A site built from helices poses an awkward chemical problem: a binder must cover exposed leucines and aromatic rings while accommodating the charged side chains among them. The target here was a methyl-accepting chemotaxis protein from Pseudomonas cichorii, possibly a single domain of it, and the design was a 65-residue minibinder with two helices. No affinity was measured; the structures and binding outcomes were all predictions.

Target sequence: MLELRANQLEKIEERLGRDQHWHTLNFMLMARQGIDQLTELAGNKRLTPDQVQALHHSLLATWNDAENHFKSLPRLTSAEGGKPVWTGIREPAKAWIDTLATLQQHWTAQAAPSQLSSDFEAMGQGYDRVWMRYNLAVRNQY

Starting binder: MKKSAEEIQKKKNQQVALVQALKDLYPKSDSDPEAAKEFKRLLKRYIKIANEIQDIKEAVKAAAQ

The predicted pose of the binder on its target:
Amino acid sequence: MLELRANQLEKIEERLGRDQHWHTLNFMLMARQGIDQLTELAGNKRLTPDQVQALHHSLLATWNDAENHFKSLPRLTSAEGGKPVWTGIREPAKAWIDTLATLQQHWTAQAAPSQLSSDFEAMGQGYDRVWMRYNLAVRNQY
Amino acid sequence: MKKSAEEIQKKKNQQVALVQALKDLYPKSDSDPEAAKEFKRLLKRYIKIANEIQDIKEAVKAAAQ
């Protein structure tokens, strides 16, 4: 009876630990692949504002899925905050996603090539910062 | 300095490969104990590499002081 309950709790905590890392890593992988794709399309002069918008919407959806998932896991969170891993990147990741909206808005408004080039640089730098935040967050997990 | 950046990039590439393997394992992990065990093993390896990257960055910072 007590052994069975202890086994059930251990399995639940193992699953919650997997979920914590997976949803965050899935977001990071999707982001990396999306940026690589946009960069390739830009280099081939095939990138369109609709493709930027599609990536923006996909990343925002993935961000929302992670946010909603971790809101449902209060047992892994401090009283102040969400999961330690996701808590460390959720706001910087959202800010970085917004740079895609900025790029799409400037492109639709026919901004100068120098502005679009600057928007692409900001997008890449923002991703690097989010990746670094994730690595720092996981360092303290094990 | 340039060698440290190349080493960090190599380790980042290893992490990307690990995340792809974790992605393939994740849907199986609740129903397949071997997939769950492998997921945990690869996740620990990912975190170990994250620590190595941070150690390299800290060593470079210390040497520059």
């Amino acid at each position: 009876m007590l052994e069975l309950r202890a086994n059930q709790l251990e399995k639940i905590e193992e699953r919650l630990g997997r979920d914590q890392h997976w949803h965050t890593l899935n977001f990071m992988l999707m982001a990396r692949q999306g940026i690589d794709q946009l960069t390739e399309l830009a280099g081939n002069k095939r990138l369109t504002p609709d493709q930027v918008q599609a990536l923006h919407h996909s990343l925002l959806a993935t961000w929302n899925d992670a946010e909603n998932h971790f809101k449902s896991l209060p047992r892994l969170t401090s009283a102040e905050g969400g999961k330690p891993v996701w808590t460390g990147i959720r706001e910087p990741a959202k800010a970085w996603i917004d740079t895609l909206a900025t790029l799409q808005q400037h492109w639709t408004a026919q901004a100068a090539p120098s502005q679009l080039s600057s928007d692409f640089e900001a997008m890449g730098q923002g991703y690097d910062r989010v990746w670094m935040r994730y690595n720092l967050a996981v360092r303290n997990q094990y | 300095m340039k060698k440290s950046a190349e080493e960090i990039q190599k380790k980042k590439n290893q992490q990307v490969a690990l995340v792809q393997a974790l992605k393939d394992l994740y849907p199986k992990s609740d129903s397949d104990p071997e997939a769950a065990k492998e997921f945990k093993r690869l996740l620990k390896r990912y975190i170990k590499i994250a620590n190595e990257i941070q150690d390299i960055k800290e060593a470079v910072k210390a040497a520059a002081q």

Each mutant was made from the incumbent, the best design up to that point. Residues below belong to the binder unless assigned to the target.

The first mutant combined Q15K and Q20L in helix 1 with F39V in helix 2. The original contacts were unknown, because the starting binder could not be placed reliably on the target. The mutant scored below it and was no easier to place.

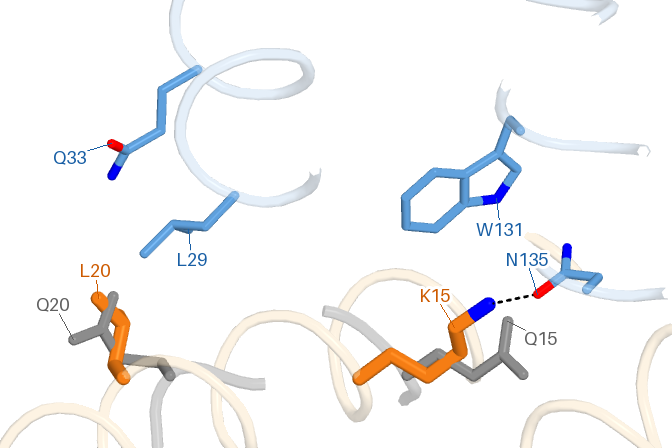
Q15K and Q20L are shown with old side chains in gray, new ones in orange, and target L29, Q33, W131 and N135 in blue. The close-ups each come from a single predicted structure, whose polar contacts are dashed; some don't hold up in repeat predictions, and the text doesn't count them.

V19I in helix 1 came with A50K and Q54F in helix 2. This set was predicted to bind more weakly, again without a dependable structure to explain why.

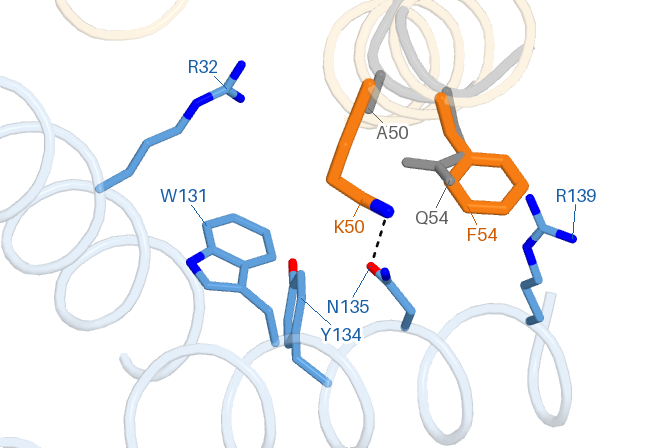
A50K and Q54F appear with target R32, W131, Y134, N135 and R139, the old binder overlaid on the new pose.

N51L exchanged an amide in helix 2 for a hydrocarbon. It scored below the start, and its placement remained uncertain.

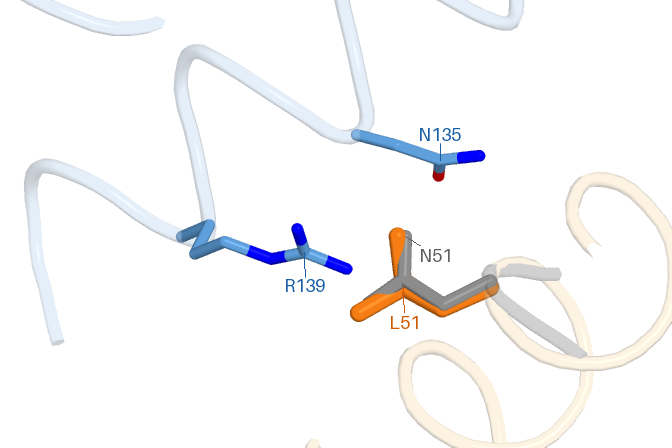
N51L appears with target N135 and R139, the old binder overlaid on the new pose.

L22M replaced a branched side chain in helix 1 with a longer, flexible one. The mutant was predicted to bind more tightly and became the incumbent. It adopted a credible pose, with M22 against target W22 and L25, suggesting that methionine could reach and conform to this hydrophobic patch.

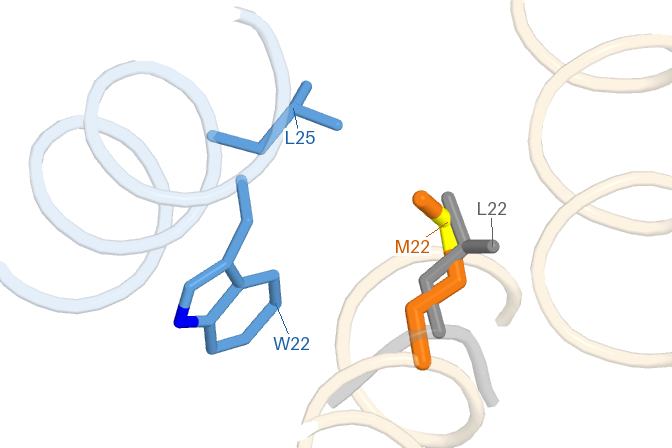
L22M is shown with target W22 and L25.

Y26E, A50M and E58A altered three contact residues. Y26 had lain against target R18, D19 and W22, hydrogen bonding to the aspartate; A50 had touched target N135, and E58 had paired with target R139. The mutant scored below the incumbent and lost its defined pose. Placing glutamate near an aspartate was one plausible cause.

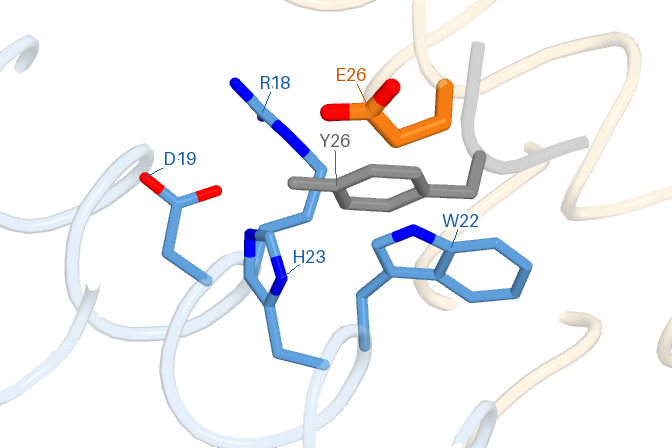
Y26E is shown with target R18, D19, W22 and H23.

D30N, A36P and I53L followed. D30 had touched target R15 and formed a salt bridge with target R18, which A36 grazed, while I53 had rested on target W131. Predicted binding was far weaker, and no reliable pose emerged. Both the lost charge and a proline within a helix may have contributed.

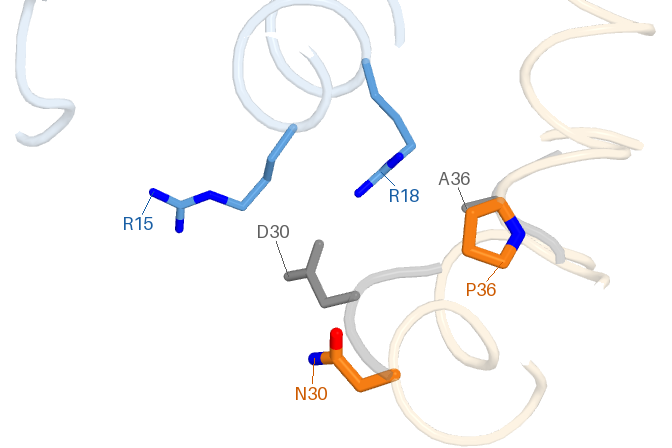
D30N and A36P appear with target R15 and R18, the mutant overlaid on the earlier pose.

Y26W, N51S and K57R changed the tyrosine bonded to target D19, an asparagine contacting target R139 and the target N140 backbone, and a lysine brushing target M132. Together they were predicted to destabilize the complex. The pose became uncertain, perhaps partly because tryptophan lacks tyrosine's hydroxyl.

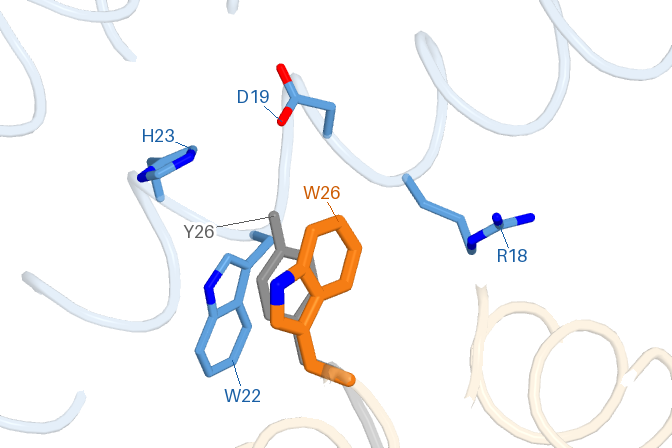
Y26W is shown with target R18, D19, W22 and H23.

Q15F, I53F and Q54R introduced larger side chains. Q15 had hydrogen bonded to target W131, I53 had leaned on that ring, and Q54 had met target L136 and R139. The mutant scored far below the incumbent and could not be positioned reliably. Crowding or the loss of the polar amide could have been responsible.

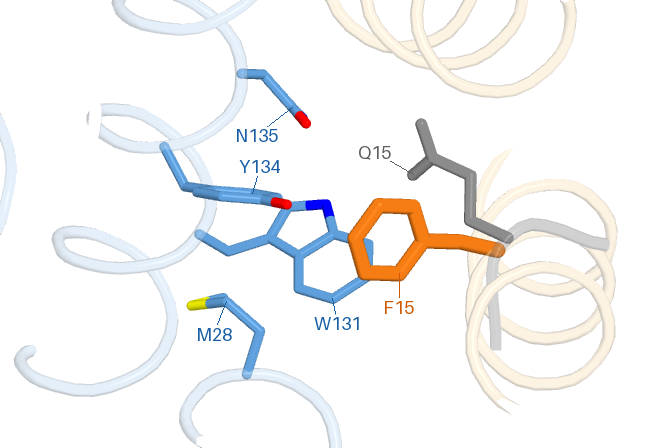
Q15F is shown with target M28, W131, Y134 and N135.

Q9D, D55S and E58A replaced a glutamine grazing target R32 and two carboxylates paired with target R139. Weaker binding was predicted. None of the new residues held a steady contact, and M22 and Y26 lost some packing. N51 gained a hydrogen bond to target R139, apparently too little compensation for the salt bridges.

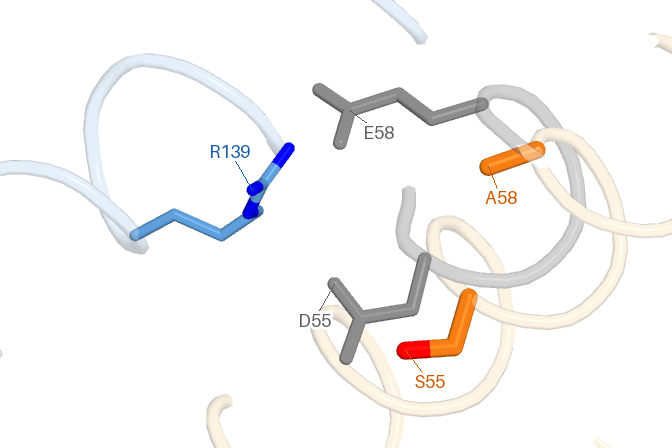
D55S and E58A are shown with target R139.

V19L, F39W and Y46F altered the middle of the interface, where V19 had touched target L25 and L29, F39 target R18 and W22, and Y46 target L25 and Y134. The mutant scored far above the incumbent, and all three changes were carried forward. L19 kept valine's partners and also reached target W131 and Y134. W39 lay against target R18 and H21, and F46 against target Y134, N135 and V138. Although some contacts elsewhere disappeared, Q15 and K23 gained hydrogen bonds to target N135 and N26, respectively. A better fit across both target helices seemed likely, but no single change could be credited.

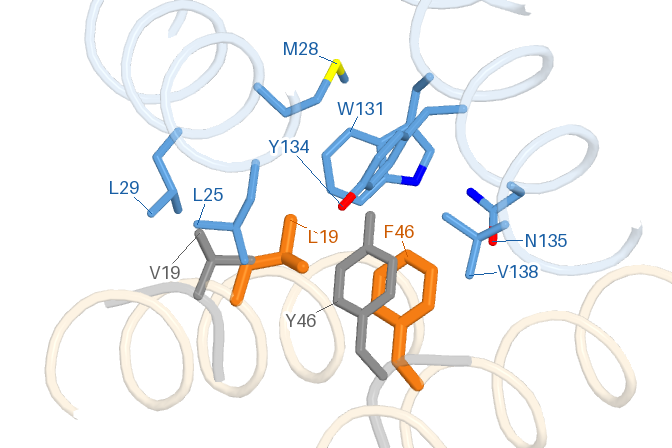
V19L and Y46F are shown with target L25, L29, W131, Y134, N135 and V138.

Q20D put a charge where glutamine had lightly touched target L29 and Q33. It was predicted to destabilize the complex. D20 retained only a glancing contact with the leucine, probably a poor neighbor for a short, strongly hydrated carboxylate.

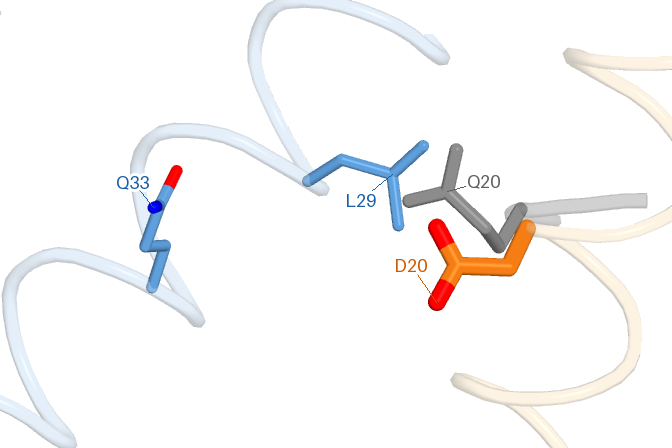
Q20D is shown with target L29 and Q33.

Q9L, L19M and W39F changed the glutamine near target R32, the leucine spanning both target helices, and the tryptophan on target R18 and H21. This combination was predicted to bind far more weakly. M19 kept leucine's partners and added target M28, but L9 made no lasting contact, F39 lost target H21, and target W131 lost its Q15 hydrogen bond and V16 packing. Those losses may have outweighed the gains.

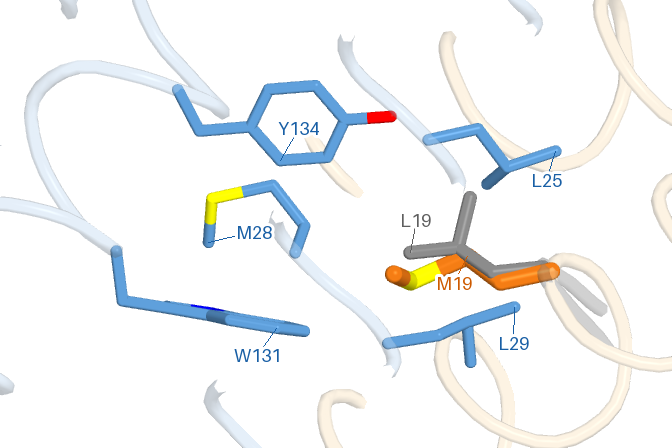
L19M is shown with target L25, M28, L29, W131 and Y134.

K12Q, Q20Y and N51Q replaced a lysine lying on target W131, the glutamine skimming target L29 and Q33, and the asparagine bonded to target R139. The mutant scored above the incumbent and replaced it. Q12 and Q51 preserved the earlier contacts, while Y20 packed against target L29 and hydrogen bonded to target Q33. I47 also reached target R139, though Q15, L19 and F46 each shed some packing. Tyrosine's ring and hydroxyl plausibly suited its mixed surroundings, but that change was not tested alone.

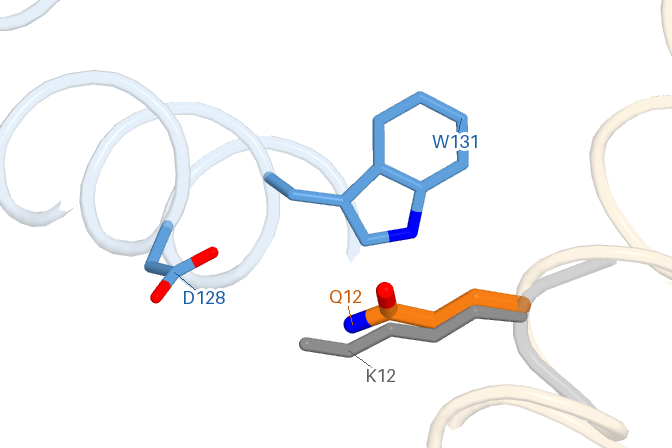
K12Q is shown with target D128 and W131.

L19N substituted a similarly sized amide for the leucine among target L25, L29 and Y134. Predicted binding weakened. N19 hydrogen bonded to target Y134 but lost target L29, and the bonds from N13 to target R32 and from Q15 to target W131 disappeared. Nonpolar packing appeared to be worth more here than a new hydrogen bond.

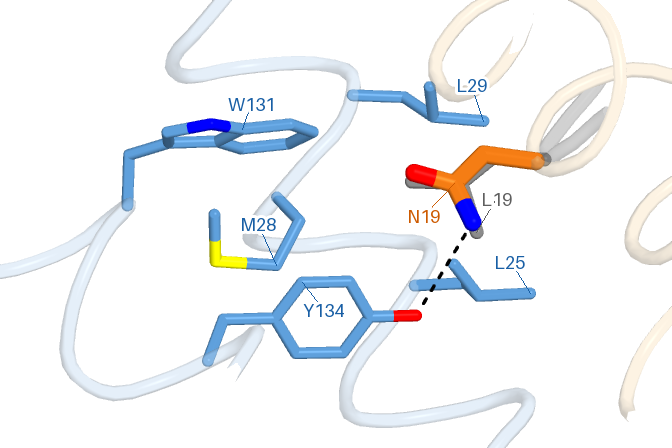
L19N is shown with target L25, M28, L29, W131 and Y134.

L25A, S31T and A63E changed binder residues with no persistent target contact. The mutant scored about level with the incumbent, which was retained. The new residues also stayed clear of the target, which probably explained the tolerance.

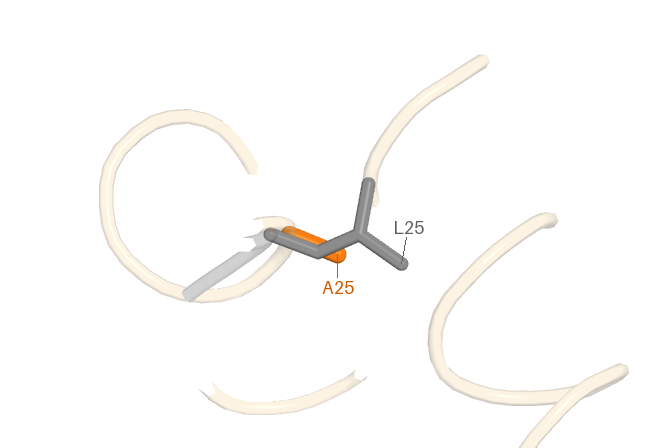
The binder's L25A is shown, with no target residue near enough to draw.

L18V, P27A and A63E likewise involved residues without steady target partners. This mutant scored below the incumbent. The contacts were unchanged and offered no explanation, although an effect on the binder's own fold was possible.

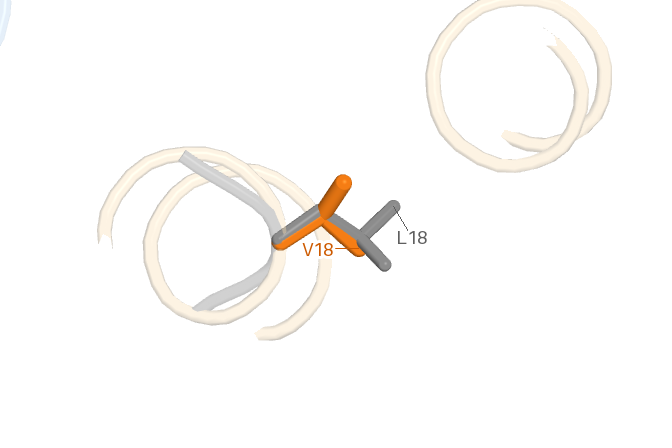
L18V is shown, with no target residue near enough to draw.

L19V, Y26W and L43M altered the leucine on target L25, L29 and Y134, the tyrosine bonded to target D19, and a leucine touching target Y142. They were predicted to destabilize the complex greatly, and no trustworthy pose remained. Shorter reach at position 19 and the missing hydroxyl at 26 were possible causes.

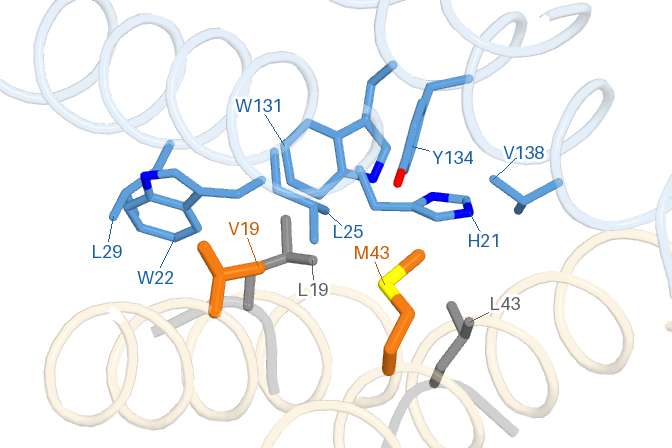
L19V and L43M are shown with target H21, W22, L25, L29, W131, Y134 and V138.

Y20R, K23M and A50V came next. Y20 and K23 had both touched target L29, hydrogen bonding to target Q33 and N26 respectively, and A50 had sat against target N135 and R139. The mutant was predicted to bind more weakly. M23 spread over target W22, L25, N26 and L29, and V50 kept alanine's partners, but hydrogen bonds from positions 20, 23 and 51 were lost. Extra packing apparently did not replace them.

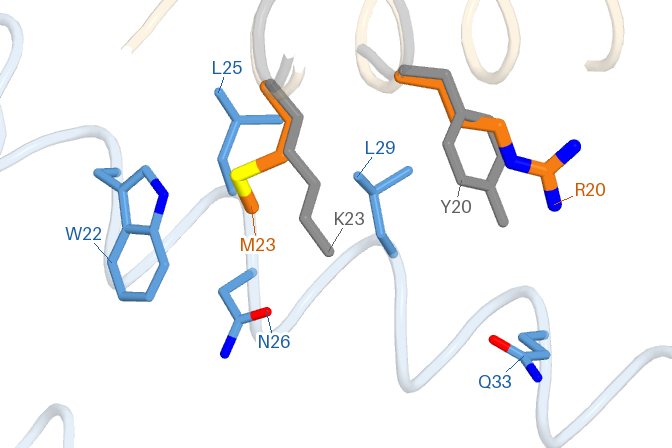
K23M and Y20R are shown with target W22, L25, N26, L29 and Q33.

The best design overall carried K12Q, V19L, Q20Y, L22M, F39W, Y46F and N51Q. It scored far above the start and had a confidently modelled interface.

Final binder: MKKSAEEIQKKQNQQVALLYAMKDLYPKSDSDPEAAKEWKRLLKRFIKIAQEIQDIKEAVKAAAQ

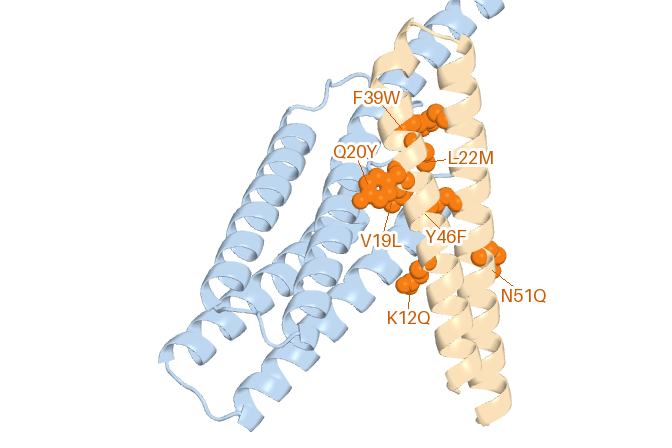
The final complex is shown with the target in pale blue, the binder in pale orange, and side chains differing from the start as orange spheres.

For this target, the predictions favored a hydrophobic center, with methionine at binder position 22 and leucine at 19 covering target L25, L29 and Y134 between them. Both choices had support from single changes. Aromatic W39, F46 and Y20 were favored only as members of combinations. Around that center, the preferred design supplied polar partners: Q15 for target W131 and N135, Y20 for target Q33, K23 for target N26, Y26 for target D19, D30 for target R18, and Q51 for target R139. The predictions argued most directly against asparagine at 19, aspartate at 20 and, in the starting design, leucine at 51. Less directly, they discouraged replacing Y26, putting proline into helix 2, removing carboxylates that face target arginines, and trading peripheral hydrogen bonds for hydrophobic bulk.